# A minibinder on a nucleotidyltransferase domain

The surface in question belongs to a polymerase beta nucleotidyltransferase domain-containing protein from Bacillaceae. It spans a helix with aromatic side chains and a neighbouring stretch of strands and loops rich in aspartate. All structures and outcomes here come from a structural model, so they are plausible predictions that no experiment has checked.

Target sequence: MAHHRHPFFFFHLFAKNNKILLLRFCYNEEKRKGASRLPNEMETIIIQTLRPALHPFVIYLFGSAARGAMRPDSDVDIAFVSDGEPHDPYELFRLAGHLADKLGRDVDLVDLRQASTVFQAQVVSTGKAIDCRDERKRAEFEMKTLKMYVKLNEERAPVLKQITESGSIYEK

Starting binder sequence: SEPEEFVEAAIERLERMIERAEAAGSDPAVIEAAREGLEAVKEARESGSASLSELLGELQDLILYLKFN

This is the structural model for those sequences.
Amino acid sequence: MAHHRHPFFFFHLFAKNNKILLLRFCYNEEKRKGASRLPNEMETIIIQTLRPALHPFVIYLFGSAARGAMRPDSDVDIAFVSDGEPHDPYELFRLAGHLADKLGRDVDLVDLRQASTVFQAQVVSTGKAIDCRDERKRAEFEMKTLKMYVKLNEERAPVLKQITESGSIYEK
Amino acid sequence: SEPEEFVEAAIERLERMIERAEAAGSDPAVIEAAREGLEAVKEARESGSASLSELLGELQDLILYLKFN
């Protein structure tokens, strides 16, 4: 019976957006072990500064630095995940200032655990992990983030599904 | 005070970022949202209706919003 649900193709289109993010997540996991095995000079400064101050289990670059698109005046965008009590916002701002002095650029330093789900998913999927002290904790955080992001998008999806269903003709 | 200096620096930085994003042709809706958020932060600061720590958090959120949009 022909109730192979036409929605499978339409879910495929909606899942295409989530699939792109999921594929980037899977790519980053495989890349984590093989790419950028030695930190460059900038990354070394970041790691040596943040480890003793914040005790993160993972540090990411995001933004232009992660894309290999830094210009001489580009900011350095850094996210980290740690355990325990939330860090004092003044400590984070002060630490960003110390890094900015050392690097000669503006620095954003983000406690990723305190960021929005959308931002967490963007960093996890498109960022570059430059340091990871605990690969199990990192994997757990990244999978939880992806699950929360997918759940968030499901709450927004009804209008997009309807539009996509009307547009499925091209897939003959 | 040090917290007040951090808030002032973050406001100035966000202002520069908004100007750069507008000059680079970023989405006008994103620019307007960032401007509205910045004005709300300035108003909250002047009225004393938010702590300096809360203002810093909002400023960081706006900076990140511009970076990802």
């Amino acid at each position: 019976m022909a109730h192979h649900r036409h929605p499978f193709f339409f879910f495929h289109l909606f899942a295409k957006n989530n699939k792109i993010l999921l594929l980037r997540f899977c790519y980053n996991e495989e890349k984590r072990k093989g790419a950028s095995r030695l930190p460059n000079e900038m990354e070394t400064i970041i790691i040596q500064t943040l480890r003793p101050a914040l005790h993160p289990f993972v540090i990411y670059l995001f933004g232009s630095a992660a894309r290999g698109a830094m210009r001489p005046d580009s900011d350095v965008d850094i996210a980290f995940v740690s355990d325990g009590e939330p860090h004092d916002p003044y400590e984070l701002f002060r630490l960003a200032g110390h890094l900015a002095d050392k690097l000669g650029r503006d620095v954003d330093l983000v406690d990723l655990r305190q960021a929005s789900t959308v931002f967490q998913a963007q960093v996890v999927s498109t960022g570059k992990a430059i340091d990871c002290r605990d690969e199990r904790k990192r994997a757990e955080f990244e999978m939880k983030t992806l699950k929360m992001y997918v759940k968030l998008n499901e709450e927004r999806a009804p209008v997009l599904k309807q539009i996509t269903e009307s547009g499925s003709i091209y897939e003959k | 005070s040090e917290p007040e200096e951090f808030v002032e620096a973050a406001i100035e930085r966000l202002e520069r970022m908004i100007e750069r994003a507008e000059a680079a042709g970023s989405d006008p809706a994103v620019i307007e949202a960032a401007r509205e958020g910045l004005e709300a932060v300035k108003e909250a600061r002047e009225s004393g209706s938010a702590s300096l720590s809360e203002l810093l958090g909002e400023l960081q959120d706006l900076i990140l919003y511009l970076k990802f949009n």

Each step edits the 69-residue binder and is compared with the baseline, the best design up to that point.

## Around target P89 and Y90

Step 1 is L52V, in binder helix 3. The model cannot place the starting design reliably, so L52 has no contacts to report. The edit ranks much higher and becomes the baseline. The binder now has a defined pose, with V52 just grazing target Y90. So light a contact hardly explains the gain; perhaps the shorter side chain lets the surrounding surface settle.

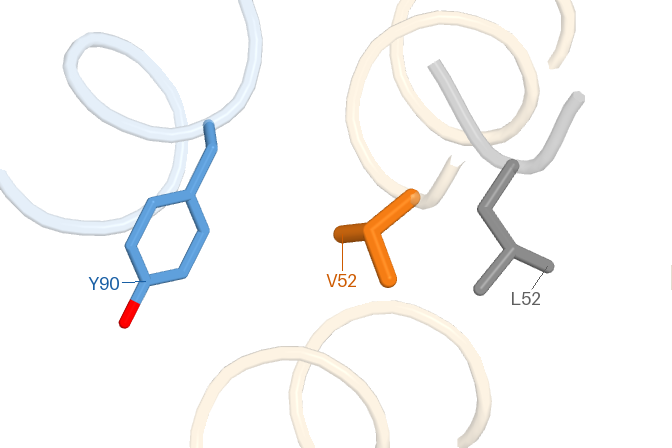
L52V beside target Y90, with the old side chain gray, the new one orange and target residues blue. In every panel, a dashed line is a polar contact in that particular model; the text follows the consensus of the predictions, so the two can differ.

Step 2, P3A, replaces a helix 1 proline that rests on target Y90. This ranks lower and is dropped. A3 still meets Y90, and binder Q60 gains a hydrogen bond to the target L109 backbone, but binder R13 stops packing on target D106. Proline's rigid ring may help position the start of the helix.

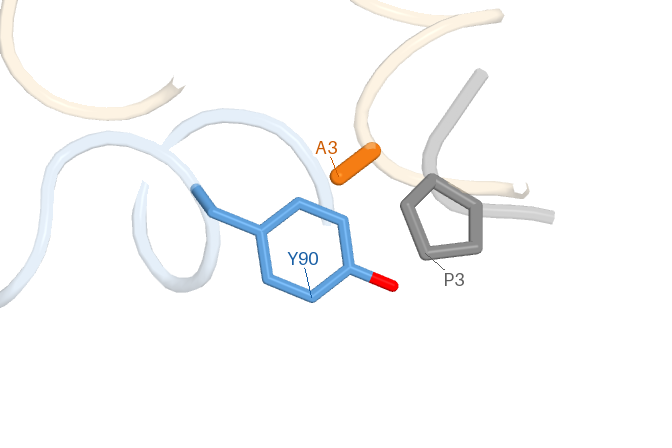
P3A next to target Y90.

In step 3, G57A adds a methyl group in helix 3, where glycine only brushes target P89. The design ranks higher, and A57 is carried forward. Both A57 and binder S53 now pack against P89. The methyl probably fills a small gap, and alanine also favors a helix more than glycine does.

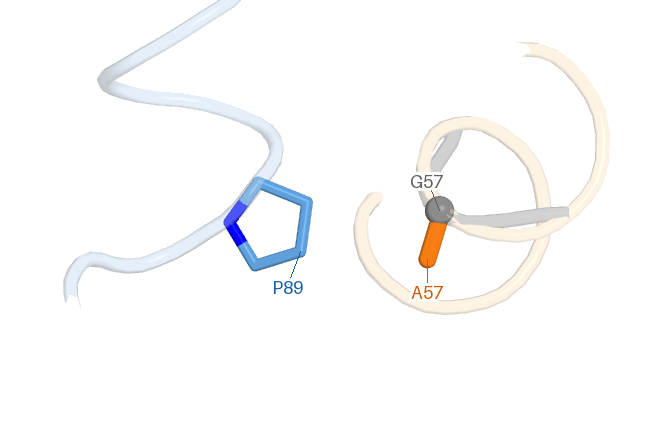
G57A next to target P89.

Step 4 makes L56I, at a leucine lying against target Y90 and F93. It ranks far lower. I56 contacts P89 and F93 instead. Binder V52 moves against Y90, but binder E2 loses its hydrogen bond to that tyrosine, S53 leaves P89 and Q60 leaves F93. Branching close to the backbone seems to upset the fit of the whole patch.

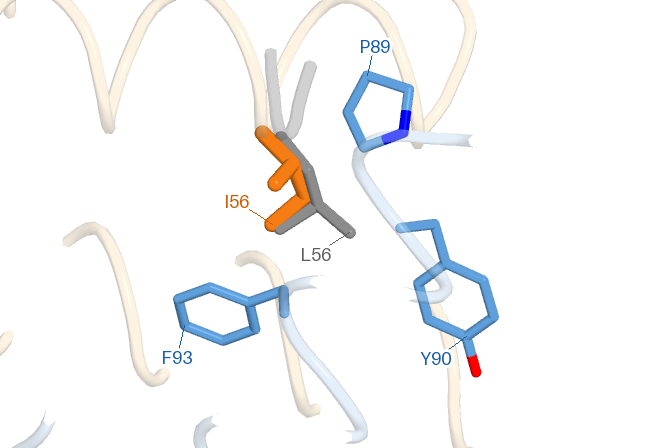
L56I among target P89, Y90 and F93.

## The face of binder helix 1

Step 5 is R13H. The arginine forms salt bridges with target D75, D106 and D108, and packs on D106. The variant ranks well below the baseline, and the model no longer finds a dependable pose. Histidine is shorter and mostly neutral, so it probably cannot satisfy this cluster of negative charge.

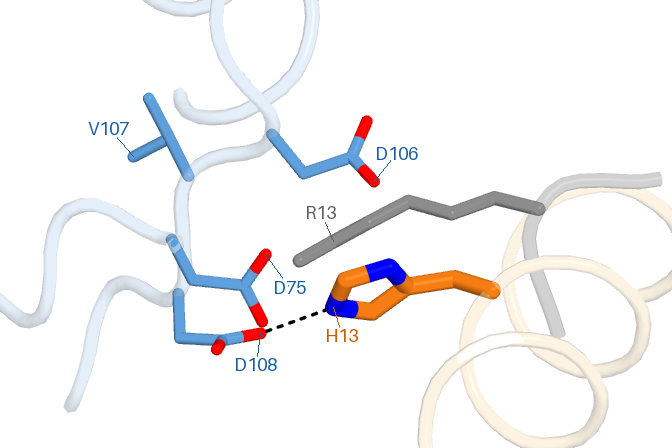
R13H by target D75, D106, V107 and D108.

Step 6, A10V, enlarges an alanine that sits against target F93. The result ranks much lower. V10 still touches F93, but the binder shifts, separating its E2 from target Y90 and its F6 from target R94. There appears to be little room beyond a methyl group.

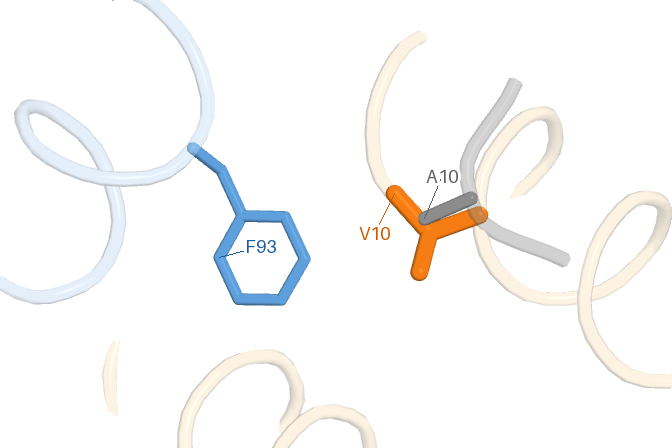
A10V next to target F93.

Step 7 brings F6L, at a phenylalanine in contact with target Y90, F93 and R94. Leucine ranks higher and joins V52 and A57 in the baseline. It keeps Y90 and R94 while giving up F93. A smaller hydrophobic group may fit more comfortably, although the contacts alone do not show why.

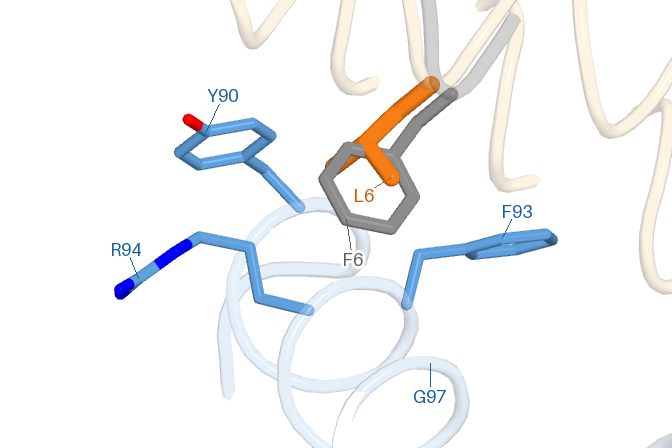
F6L among target Y90, F93 and R94.

## The acidic patch, the helical patch and their margins

Step 8, D61A, removes a helix 3 carboxylate with no lasting target contact. It ranks about level, and D61 stays. A61 makes no stable contact either. The pose moves, giving binder Q60 a hydrogen bond to the target L109 backbone and taking binder A10 off target F93. The aspartate itself seems to contribute little.

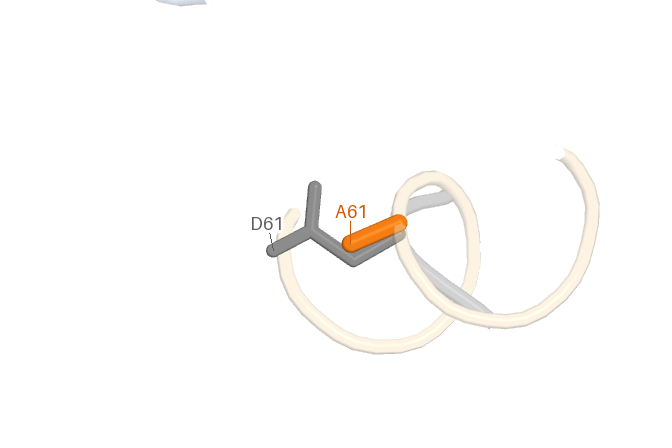
D61A, with no target residue near enough to draw.

Step 9 tries R13N on the arginine that bridges target D75, D106 and D108. The design ranks far lower. N13 scarcely reaches D106, the salt bridges are gone, and in the shifted pose binder F68 leaves target G63. Polarity without length or positive charge is apparently not enough.

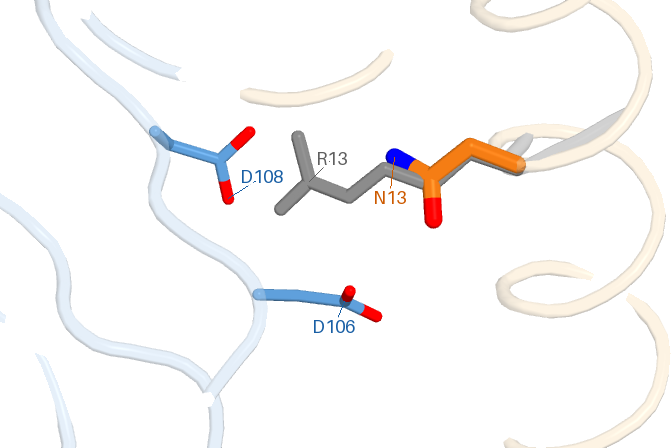
R13N near target D106 and D108, with the old binder overlaid on the new pose.

In step 10, L6Q puts an amide in place of the leucine packed on target Y90 and R94. Glutamine ranks lower. It retains only Y90, and binder E2 loses its hydrogen bond to that residue. The site likely prefers a nonpolar group, which can lie along both the ring and the arginine's carbon chain.

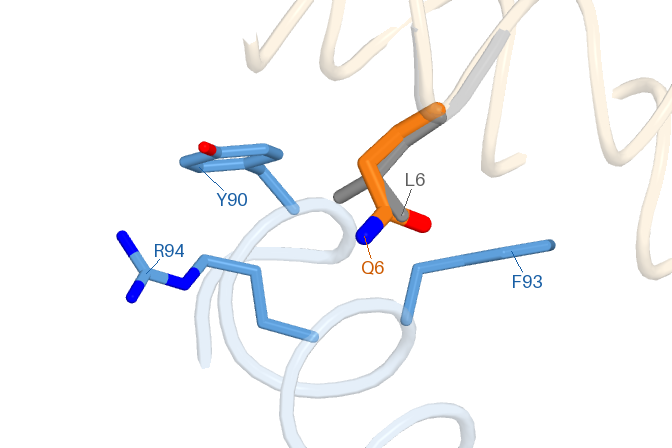
L6Q among target Y90, F93 and R94, with the old binder overlaid on the new pose.

Step 11 is R20G, at a helix 1 arginine with no persistent target contact. The ranking is essentially unchanged, so the baseline keeps R20. G20 also makes no steady contact, suggesting that this position lies outside the working interface.

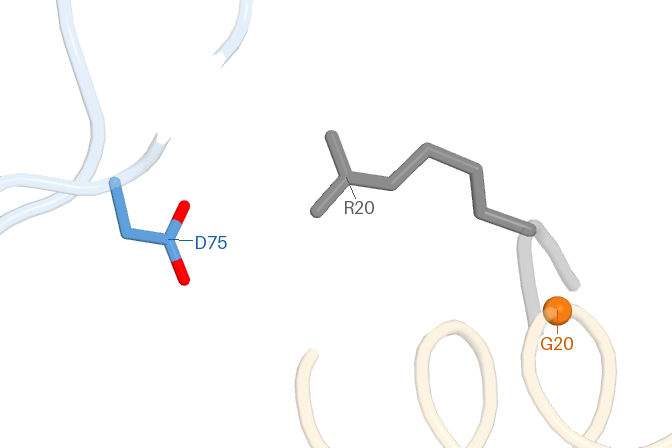
R20G in the vicinity of target D75.

## Binder residues facing target Y90

Step 12, L56E, introduces a charge where leucine covers target Y90 and F93. It ranks much lower, and no reliable pose remains. Burying a carboxylate against these rings is probably costly. Taken with L56I, this suggests that both the shape and the nonpolar character of leucine matter.

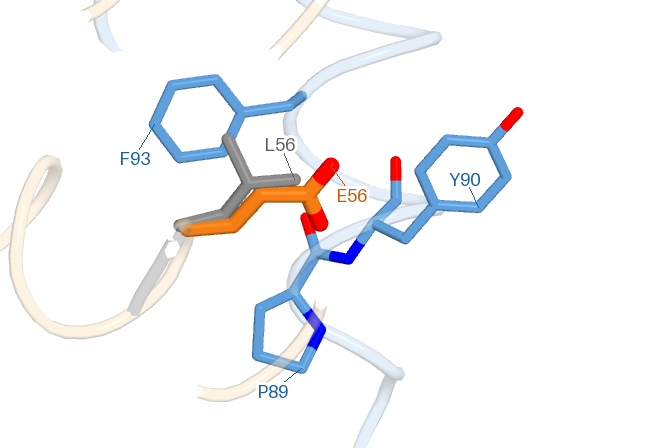
L56E by target P89, Y90 and F93, with the variant overlaid on the earlier pose.

Step 13, V52M, lengthens the valine that lightly touches target Y90. Methionine ranks far below it. M52 packs on Y90, and the binder shifts. Its R13 gains a hydrogen bond to the target V107 backbone, while its R16 and R20 form salt bridges with target D106 and D75, respectively. However, binder E2, S53 and A57 lose their hold on target Y90, D88 and P89. Like the original leucine, methionine may be too long to let this end seat properly.

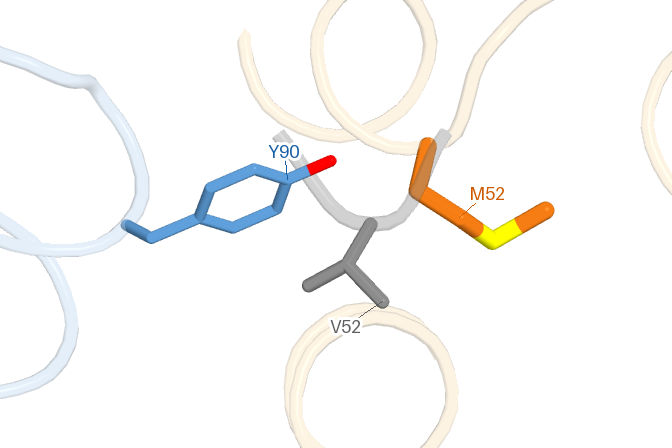
V52M next to target Y90.

Step 14 is P3F, again at the proline resting on target Y90. This ranks much lower. F3 packs on Y90 too, but the pose changes and distant binder F68 comes off target G63. With alanine also ranking lower, proline's compact, rigid shape looks better suited than either substitute.

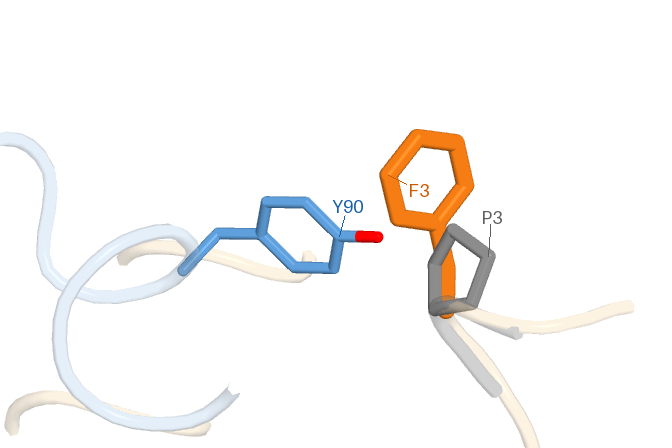
P3F next to target Y90, with the old binder overlaid on the new pose.

## The target's strands and aspartates

Step 15, L64V, shortens a helix 3 leucine that contacts target V110 and F119. The variant ranks far lower. V64 reaches only F119, and binder F68 loses target F62 and G63. Binder K67 now packs on target D77 and D108, and binder Q60 hydrogen-bonds to the target L109 backbone, but these do not compensate. Leucine's reach seems necessary to span this hydrophobic patch.

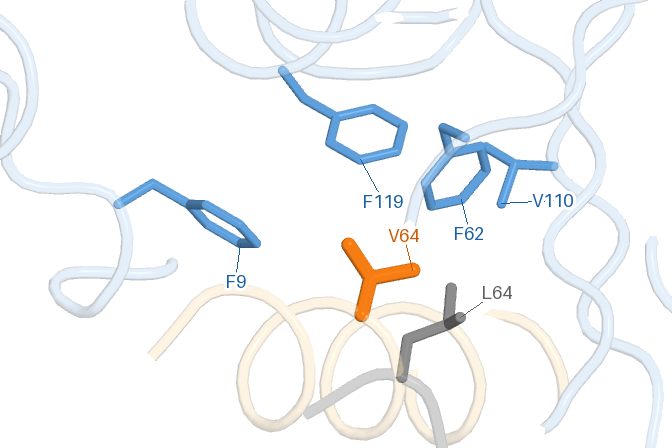
L64V among target F62, V110 and F119.

Step 16 makes R13L, replacing the arginine paired with target D75, D106 and D108. It ranks much lower, and the model cannot settle on a pose. Leucine offers the carboxylates no partner. Histidine, asparagine and leucine all lack arginine's long reach and dependable positive charge, the likely common cause.

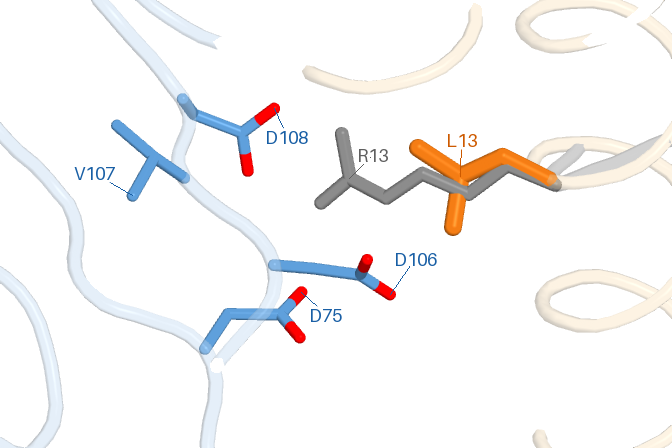
R13L by target D75, D106, V107 and D108, with the variant overlaid on the earlier pose.

Step 17, I63K, changes a helix 3 isoleucine that skims target D108. Lysine ranks far lower. K63 packs on D108 and forms a salt bridge with it, and binder Q60 hydrogen-bonds to the target L109 backbone, while binder F68 trades target G63 for Q122. The contacts leave the drop largely unexplained. Since binder R13 and K67 already engage D108, another positive charge may crowd them.

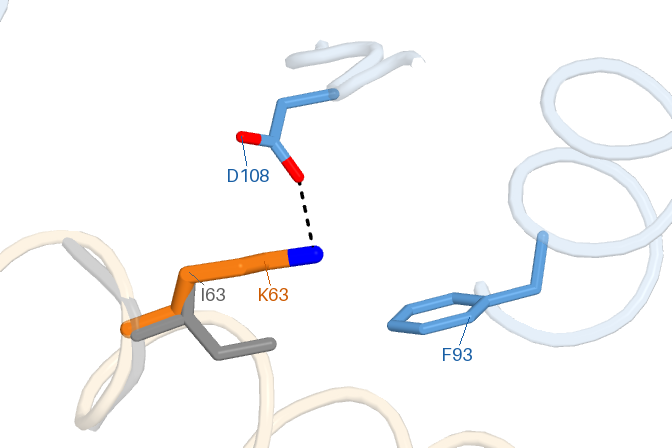
I63K near target F93 and D108, with the old binder overlaid on the new pose.

## What the target wants from a binder

The best design is L52V+G57A+F6L. It ranks far above the start and has a confidently predicted interface.

Final binder sequence: SEPEELVEAAIERLERMIERAEAAGSDPAVIEAAREGLEAVKEARESGSASVSELLAELQDLILYLKFN

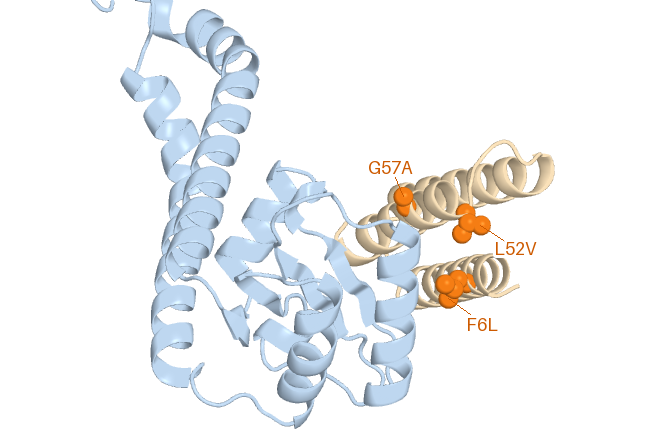
The final complex, with the target pale blue, the binder pale orange and the side chains that differ from the start as orange spheres.

On the target's P89, Y90, F93 and R94, the predictions favor closely fitted nonpolar side chains: proline at binder position 3, leucine at 6 and 56, alanine at 10 and 57, and a short valine at 52. At the target's aspartates they favor arginine at binder position 13, and across target V110 and F119 they favor leucine at 64.

Other binder residues support the modelled interface but are not tested by edits. E2 pairs with target Y90 and R94, S53 with D88 and P89, Q60 with F93, K67 with D75, D77 and D108, and F68 with F62 and G63. Binder positions 20 and 61 tolerate the edits tried.

The predictions argue against extra bulk at binder positions 3, 10 and 52, polar groups at 6 and 56, branching near the backbone at 56 and 64, lysine at 63 and the loss of R13. They favor preserving the fit across the whole surface over adding a salt bridge that disturbs it.